# Fitting a nanobody to ribosomal RNA large subunit methyltransferase E

A surface of helices and loops poses a mixed chemical problem: a binder has to cover nonpolar groups without leaving nearby charges and backbone groups cut off from water and unpaired. Here that surface belonged to ribosomal RNA large subunit methyltransferase E from Borreliaceae, and the binder was a nanobody. All structures and binding changes below were computed predictions, not observations.

Target: MNDEYSQKAKREGYLARSVYKLIEINEKFSLFSYGNVLDIGASPGSFSQYAYKKLKRGILVAVDINDIGLRHVDNFYFVKGDIFSDDTVFKINTLGPYSLVISDAAPRTTGNRLVDTSNSFNLSMRIIDLSLEVLIKKGNLLVKVFQGGDEIQIFKKFEKYFKFVKKIRPKAVRKNSFEIYFLGKSFGK

Starting nanobody: QVQLVESGGGVVQPGRSLRLSCAASGFTDSVSLMGWYRQAPGKQRELVASIAVITGIPNYADSVKGRFTISRDNSKNTMYLQMNSLKPEDTAVYYCATRENNQETRRGVPHWGQGTQVTVSS

Backbone model:
């Protein structure tokens, strides 16, 4: 019938079921520490809803090209913009650095498999490069990655820059999905 | 006192090259990011290039990709911007900038140089 995670999200006031991926990972690996949090590709806002509850003496910054379904409240900042844009990167850096960067972003599908695979990799690499620019030493990174061969290069990058690295497939991910999450803890060793 | 001192600016013809230098000193905490920004008259300051200190990974504005190269000399605490194939739209004041990260507060402290003028005209 309807997905039980989607029904749970509605009951618990979350904008999307995707939040349960983040909740599961945080319960297992303790992502949130003292400092600021960046949510890349935040729309509709479910990761940001949870991250806001978990803030420890910091701000939450959300960035997306689309509007977010969250009201402006104290210690929450929304940057409407494209992370490929210089202006957006400037705003993110001005509000940084960050102790945690999270991203559940995926490119819009075109229906062309070669284009969609390339767009997914380009987006993932951009998110990671921006994250490595804005993370504070000892900060954490959680990023969605699609399995398809290119993720090996991404995993090697995580191993190079993080003390603890893990590939995670949360229970809330659909059975036939190729998505996985890469977790890096303690940036810069 | 943190000091950022730029040099290497000047007036050049389109298609020529310049190399900017930034000597940085006086930090009390770790520097995590170094970069070059520019501001043309009547415009907002914009990122040109940055380099993450720990990773060495550079980031470039689209308008300069393939033409400009950022680099560092750790032994001299000096950052460089090699600017090739200069265009009139590259005309601006170029600022060296750093982000010093305070580990106690987990906040970034920006530092800016005084700027060096780059003028590209025929």
């Amino acid at each position: 019938m309807n997905d039980e995670y989607s029904q749970k999200a509605k009951r618990e006031g979350y904008l999307a079921r995707s939040v349960y991926k983040l909740i599961e990972i945080n319960e297992k690996f303790s992502l949130f520490s003292y400092g600021n949090v960046l949510d890349i590709g935040a729309s509709p806002g479910s990761f940001s809803q949870y991250a806001y509850k978990k803030l420890k003496r910091g701000i939450l910054v959300a960035v997306d090209i689309n509007d977010i379904g969250l009201r402006h409240v104290d210690n929450f900042y929304f940057v409407k913009g494209d992370i490929f844009s210089d202006d957006t990167v400037f705003k993110i850096n001005t509000l940084g650095p960050y102790s945690l960067v999270i991203s559940d972003a995926a490119p819009r599908t075109t229906g062309n498999r070669l284009v969609d695979t390339s767009n997914s990799f380009n987006l993932s690499m951009r998110i990671i490069d921006l994250s490595l620019e804005v993370l504070i030493k000892k900060g954490n990174l959680l990023v969605k990655v699609f399995q398809g061969g290119d993720e090996i290069q991404i995993f090697k990058k995580f191993e190079k820059y993080f003390k603890f690295v893990k590939k995670i497939r949360p229970k809330a991910v659909r059975k036939n999905s190729f998505e996985i999450y890469f977790l890096g803890k303690s940036f810069g060793k | 006192q943190v000091q950022l001192v730029e040099s290497g600016g000047g007036v050049v013809q389109p298609g020529r090259s310049l190399r900017l230098s930034c000597a940085a000193s006086g930090f009390t905490d770790s520097v995590s990011l170094m970069g070059w920004y520019r501001q043309a008259p009547g415009k907002q300051r914009e990122l040109v290039a940055s380099i993450a200190v720990i990773t060495g990974i550079p980031n470039y504005a689209d308008s300069v990709k393939g033409r400009f190269t950022i680099s560092r000399d750790n032994s001299k605490n000096t950052m460089y911007l090699q600017m090739n194939s200069l265009k009139p739209e590259d005309t601006a004041v170029y600022y060296c900038a750093t982000r010093e990260n305070n580990q106690e507060t987990r906040r970034g402290v920006p530092h800016w140089g005084q700027g060096t003028q780059v003028t590209v005209s025929s």

Numbering runs sequentially along each chain, not by an antibody scheme. Residues belong to the binder unless marked as the target's.

## CDR2 and the target's C-terminal end

The first variant combined the CDR2 swaps I54T and N59S and gave a large predicted loss. I54 had rested against target F187 and G188, while N59 only grazed target V89, R126 and E133. The variant could not be placed reliably. The smaller, more polar threonine may have weakened nonpolar packing, but neither swap was tested alone.

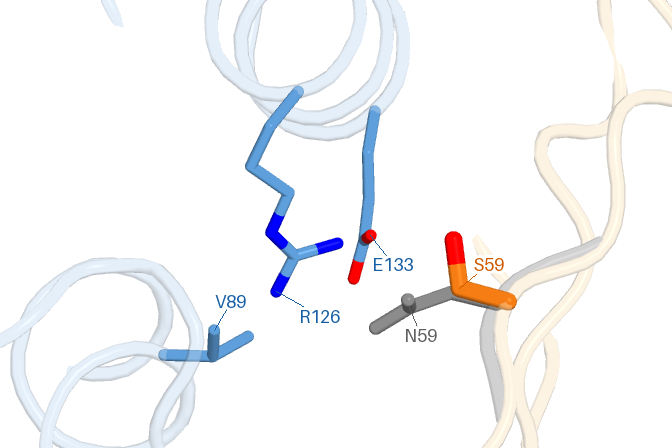
N59S overlaid on the earlier pose, with the old side chain gray, the new one orange, and target V89, R126 and E133 blue. Throughout, dashed lines are the polar contacts of just the one model drawn; the discussion ignores those that don't recur across predictions.

## CDR3 and the target's loops

Q103P, in CDR3, brought a predicted loss. The glutamine had lain against target I136, and proline may have removed that contact or restricted the loop, although no dependable pose emerged to show which.

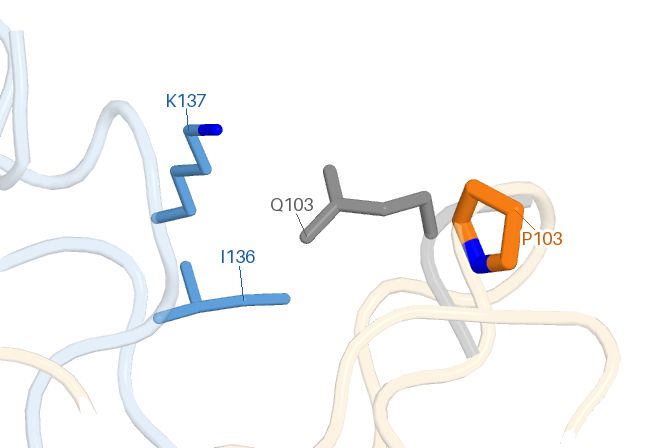
Q103P with target I136 and K137.

Further along CDR3, R107Y also produced a predicted loss. Arginine had only brushed target P97 and the variant's placement was uncertain, so the contacts did not explain the result.

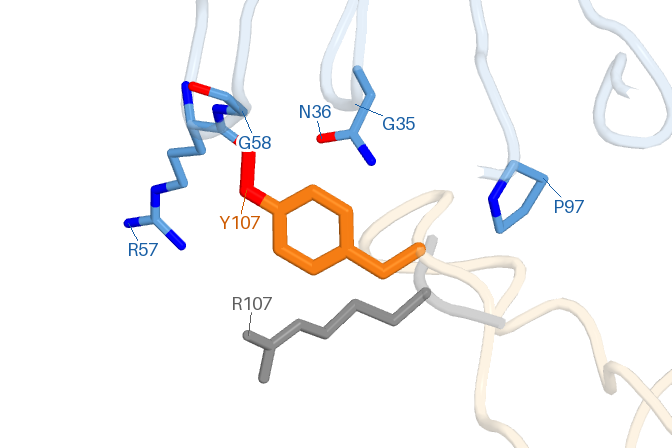
R107Y with target N36, R57 and P97.

A predicted loss followed Q103R as well, again without a trustworthy pose. Since two very different replacements had both fared worse, glutamine's fit against target I136 probably mattered in this arrangement.

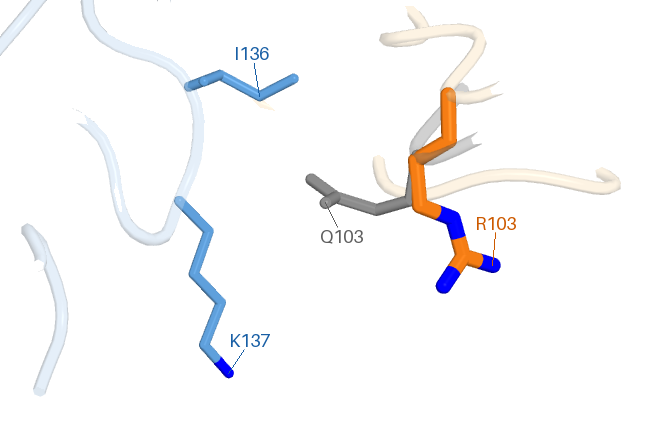
Q103R with target I136 and K137.

Pairing S32Y in CDR1 with R106L in CDR3 gave a predicted gain, and this variant replaced the start as the working design. S32 had lacked a steady partner, whereas Y32 lay against target P97, a pairing that suits an aromatic ring. R106 had touched target Y34 and I136 and hydrogen-bonded to target S99 and the Y34 backbone. L106 instead settled against target G35 and R57, with its backbone bonding to target N36.

The whole pose shifted. The E104 backbone now bonded to target R57, and G108 paired backbone to backbone with target G96. R99 gave up target P97 and E133 and leaned on target N93, while N101 left target I136. Neither swap could take sole credit for so broad a rearrangement.

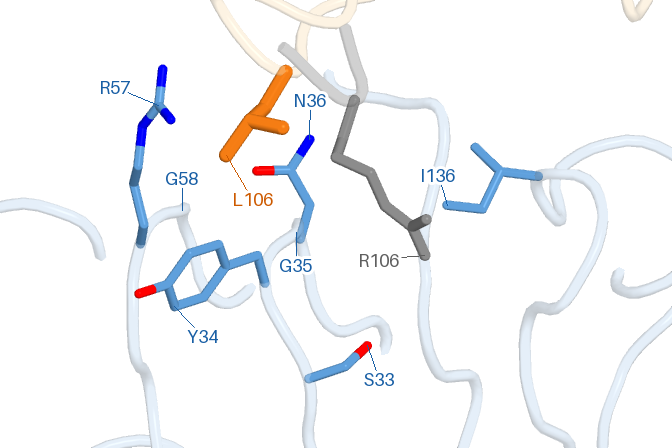
R106L with target Y34, G35, N36, R57 and I136.

## CDR1 and CDR3 across the helices and loops

On this new background, L33I in CDR1 together with R107Y caused a large predicted loss. L33 had rested on target E133, and R107 had skimmed target L95, G96 and P97. Isoleucine branches closer to the backbone and tyrosine adds a rigid ring, so either might have fitted poorly, but there was no reliable pose to inspect.

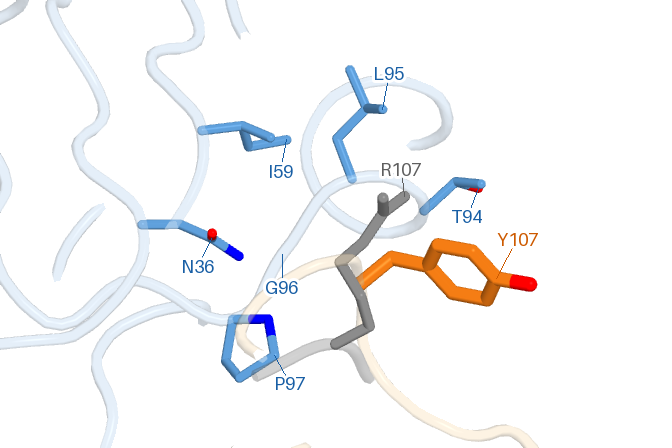
R107Y with target L95, G96 and P97.

R107L alone led to a predicted loss. Leucine stayed at the fringe of target G96 and P97, and contacts even appeared elsewhere, including a hydrogen bond from S50 to target E133. These changes did not account for the loss. Arginine's charge or affinity for water may have suited this peripheral position better than leucine or tyrosine did.

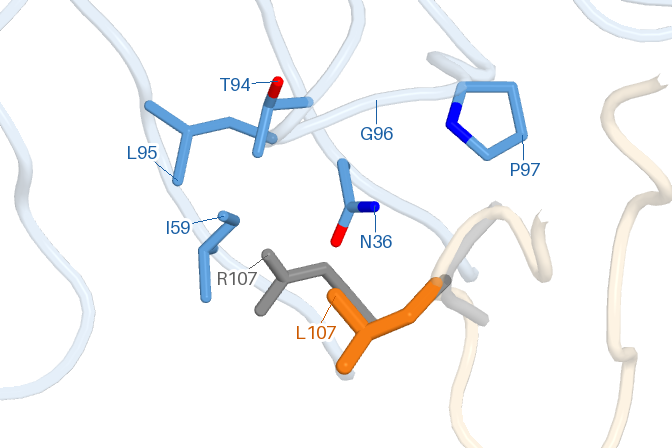
R107L with target L95, G96 and P97.

L33A left predicted binding about the same and was not kept. Alanine no longer reached target E133, and Y37, I57 and R99 lost their packing with target F90, Y161 and N93, respectively. New contacts may have compensated: S50 with target E133, I54 with target G188, and the D62 backbone with target D86.

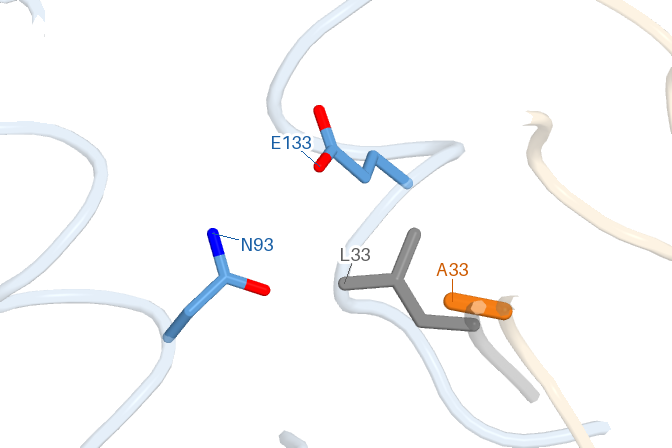
L33A with target N93 and E133.

With L106F there was again no clear predicted change, so leucine stayed. Phenylalanine preserved the contacts with target G35, N36 and R57 and also reached target Y34. Elsewhere, D62 bonded through its backbone to target D86 but brought like charges together. The site apparently had room for a ring without rewarding it overall.

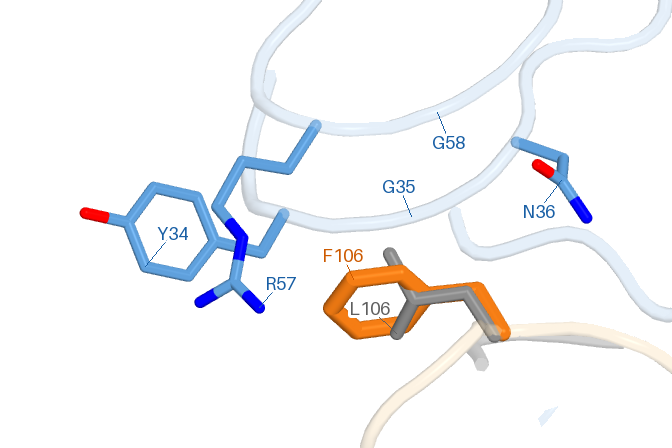
L106F with target Y34, G35, N36 and R57.

Combining L33R with R99L in CDR3 resulted in a predicted loss. R33 formed a salt bridge with target E133, as did D29 with target K137. However, L99 lost arginine's packing and hydrogen bond to target N93, and Y37 and I57 parted from target F90 and Y161. Surface salt bridges compete with water and may have been too little to repay those losses.

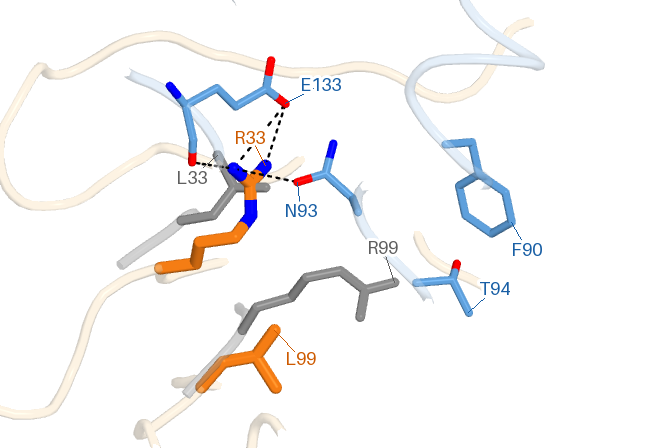
L33R and R99L with target F90, N93, T94 and E133.

## The CDR3 tip and the CDR1 rim

Q103P, now made alongside Y32 and L106, yielded a predicted gain and joined the working design. In the shifted pose, glutamine had merely grazed target R57, and proline made no steady contact. L47 gained packing with target D86 and R99 a hydrogen bond to target T94, while N101 left target P97. With no contact to target I136 left to sacrifice, proline may have helped by stiffening the loop. The same swap thus had opposite effects in different backgrounds.

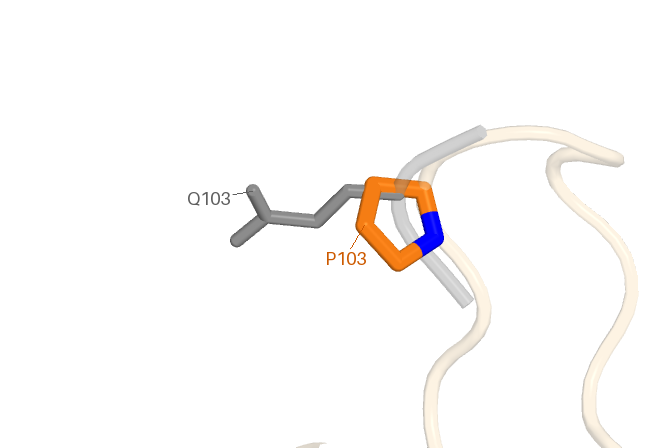
Q103P, with no target residue near enough to draw.

Shortening leucine through L106A incurred a large predicted loss. Alanine still touched target G35 and kept the backbone bond to target N36, but it fell short of target R57, which also lost its bond from E104. Given that phenylalanine had been tolerated, this position seemed to need enough nonpolar bulk to reach that arginine.

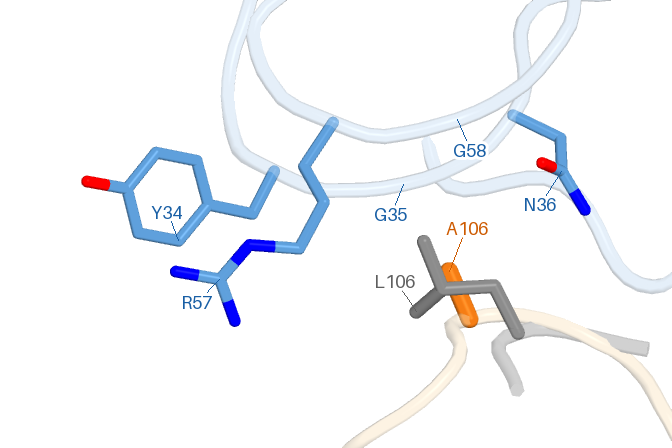
L106A with target G35, N36 and R57.

S30D in CDR1 delivered a predicted gain and was carried forward. Serine had made no lasting contact, whereas aspartate came just within reach of target K137. N101 returned to target P97, and R99 lost its bond to target T94. Attraction between opposite charges was a plausible cause, although no salt bridge was modelled.

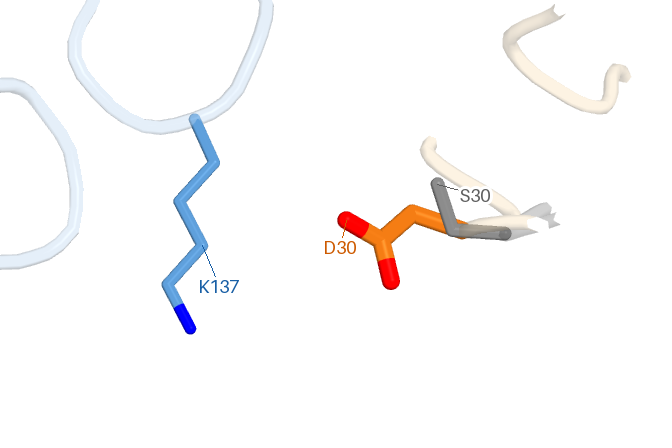
S30D with target K137.

## The flanks of CDR3 and the CDR2 face

For G108I, in CDR3, the result was a large predicted loss. Glycine had shared a backbone hydrogen bond with target G96, and the variant found no convincing pose. A branched side chain probably obstructed that close approach or disfavored the backbone shape it required.

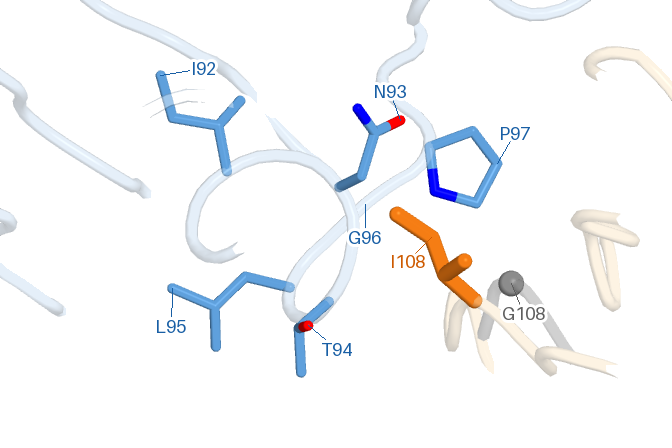
G108I overlaid on the earlier pose, with target L95, G96 and P97.

R99Q with L106A also suffered a large predicted loss. Glutamine barely reached target N93, losing arginine's bond to its backbone, and alanine again missed target R57. Because L106A had already been costly alone, glutamine's share remained unclear.

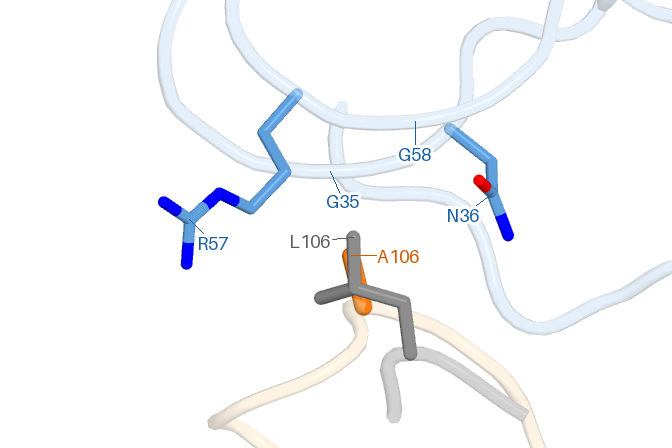
L106A with target G35, N36, R57 and G58.

The single swap R99Y gave a large predicted loss. Tyrosine only brushed target F90 and N93, where arginine had both packed against target N93 and bonded to its backbone. Added contacts from L33, S50 and A52 did not make up for it. A long, flexible hydrogen-bond donor seemed to fit best, consistent with the leucine and glutamine variants.

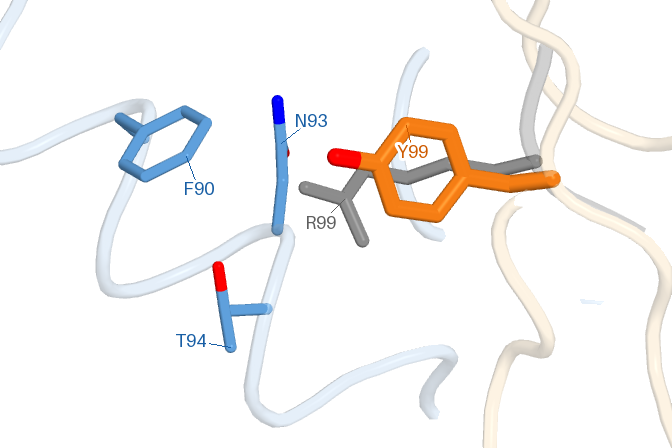
R99Y with target F90, N93 and T94.

In CDR2, A52E came with a large predicted loss. Alanine had sat in light contact with target L132 and E133. No reliable pose was obtained, but a larger, negative side chain beside a target glutamate could have caused both crowding and repulsion.

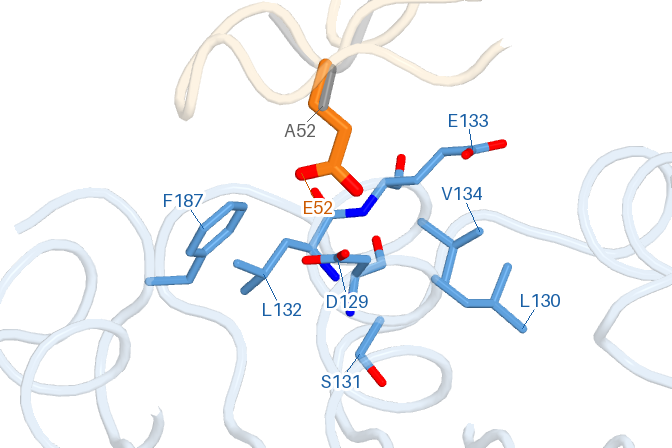
A52E overlaid on the earlier pose, with target D129, L132 and E133.

## The whole interface

The best design carried S30D, S32Y, Q103P and R106L, which together gave a large predicted gain over the start and a confidently modelled interface.

Final nanobody: QVQLVESGGGVVQPGRSLRLSCAASGFTDDVYLMGWYRQAPGKQRELVASIAVITGIPNYADSVKGRFTISRDNSKNTMYLQMNSLKPEDTAVYYCATRENNPETLRGVPHWGQGTQVTVSS

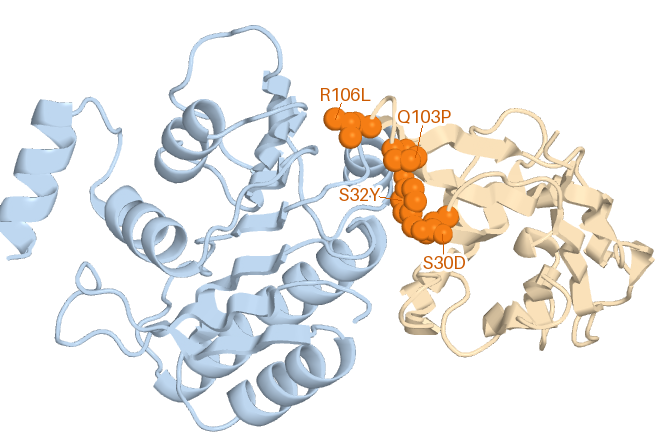
The final complex, with the target pale blue, the binder pale orange, and side chains that differ from the start as orange spheres.

In CDR3, the predictions favored arginine at 99 against target N93, a bulky nonpolar residue at 106 against target G35 and R57, and glycine at 108 beside target G96. Proline at 103 helped only after the pose had shifted. In CDR1, the preferred design placed an acid at 30 near target K137 and an aromatic ring at 32 on target P97, though that ring was never tested alone.

Largely nonpolar packing completed the modelled interface. I54, T55 and I57 covered the patch around target L132, Y161 and F187, while framework Y37 and L47 met target F90 and D86. Position 33 tolerated alanine.

The predictions argued against shrinking 106, enlarging 108, replacing arginine at 99 or 107, and placing an acid at 52. They favored preserving the close fit of CDR3 over adding contacts elsewhere at its expense.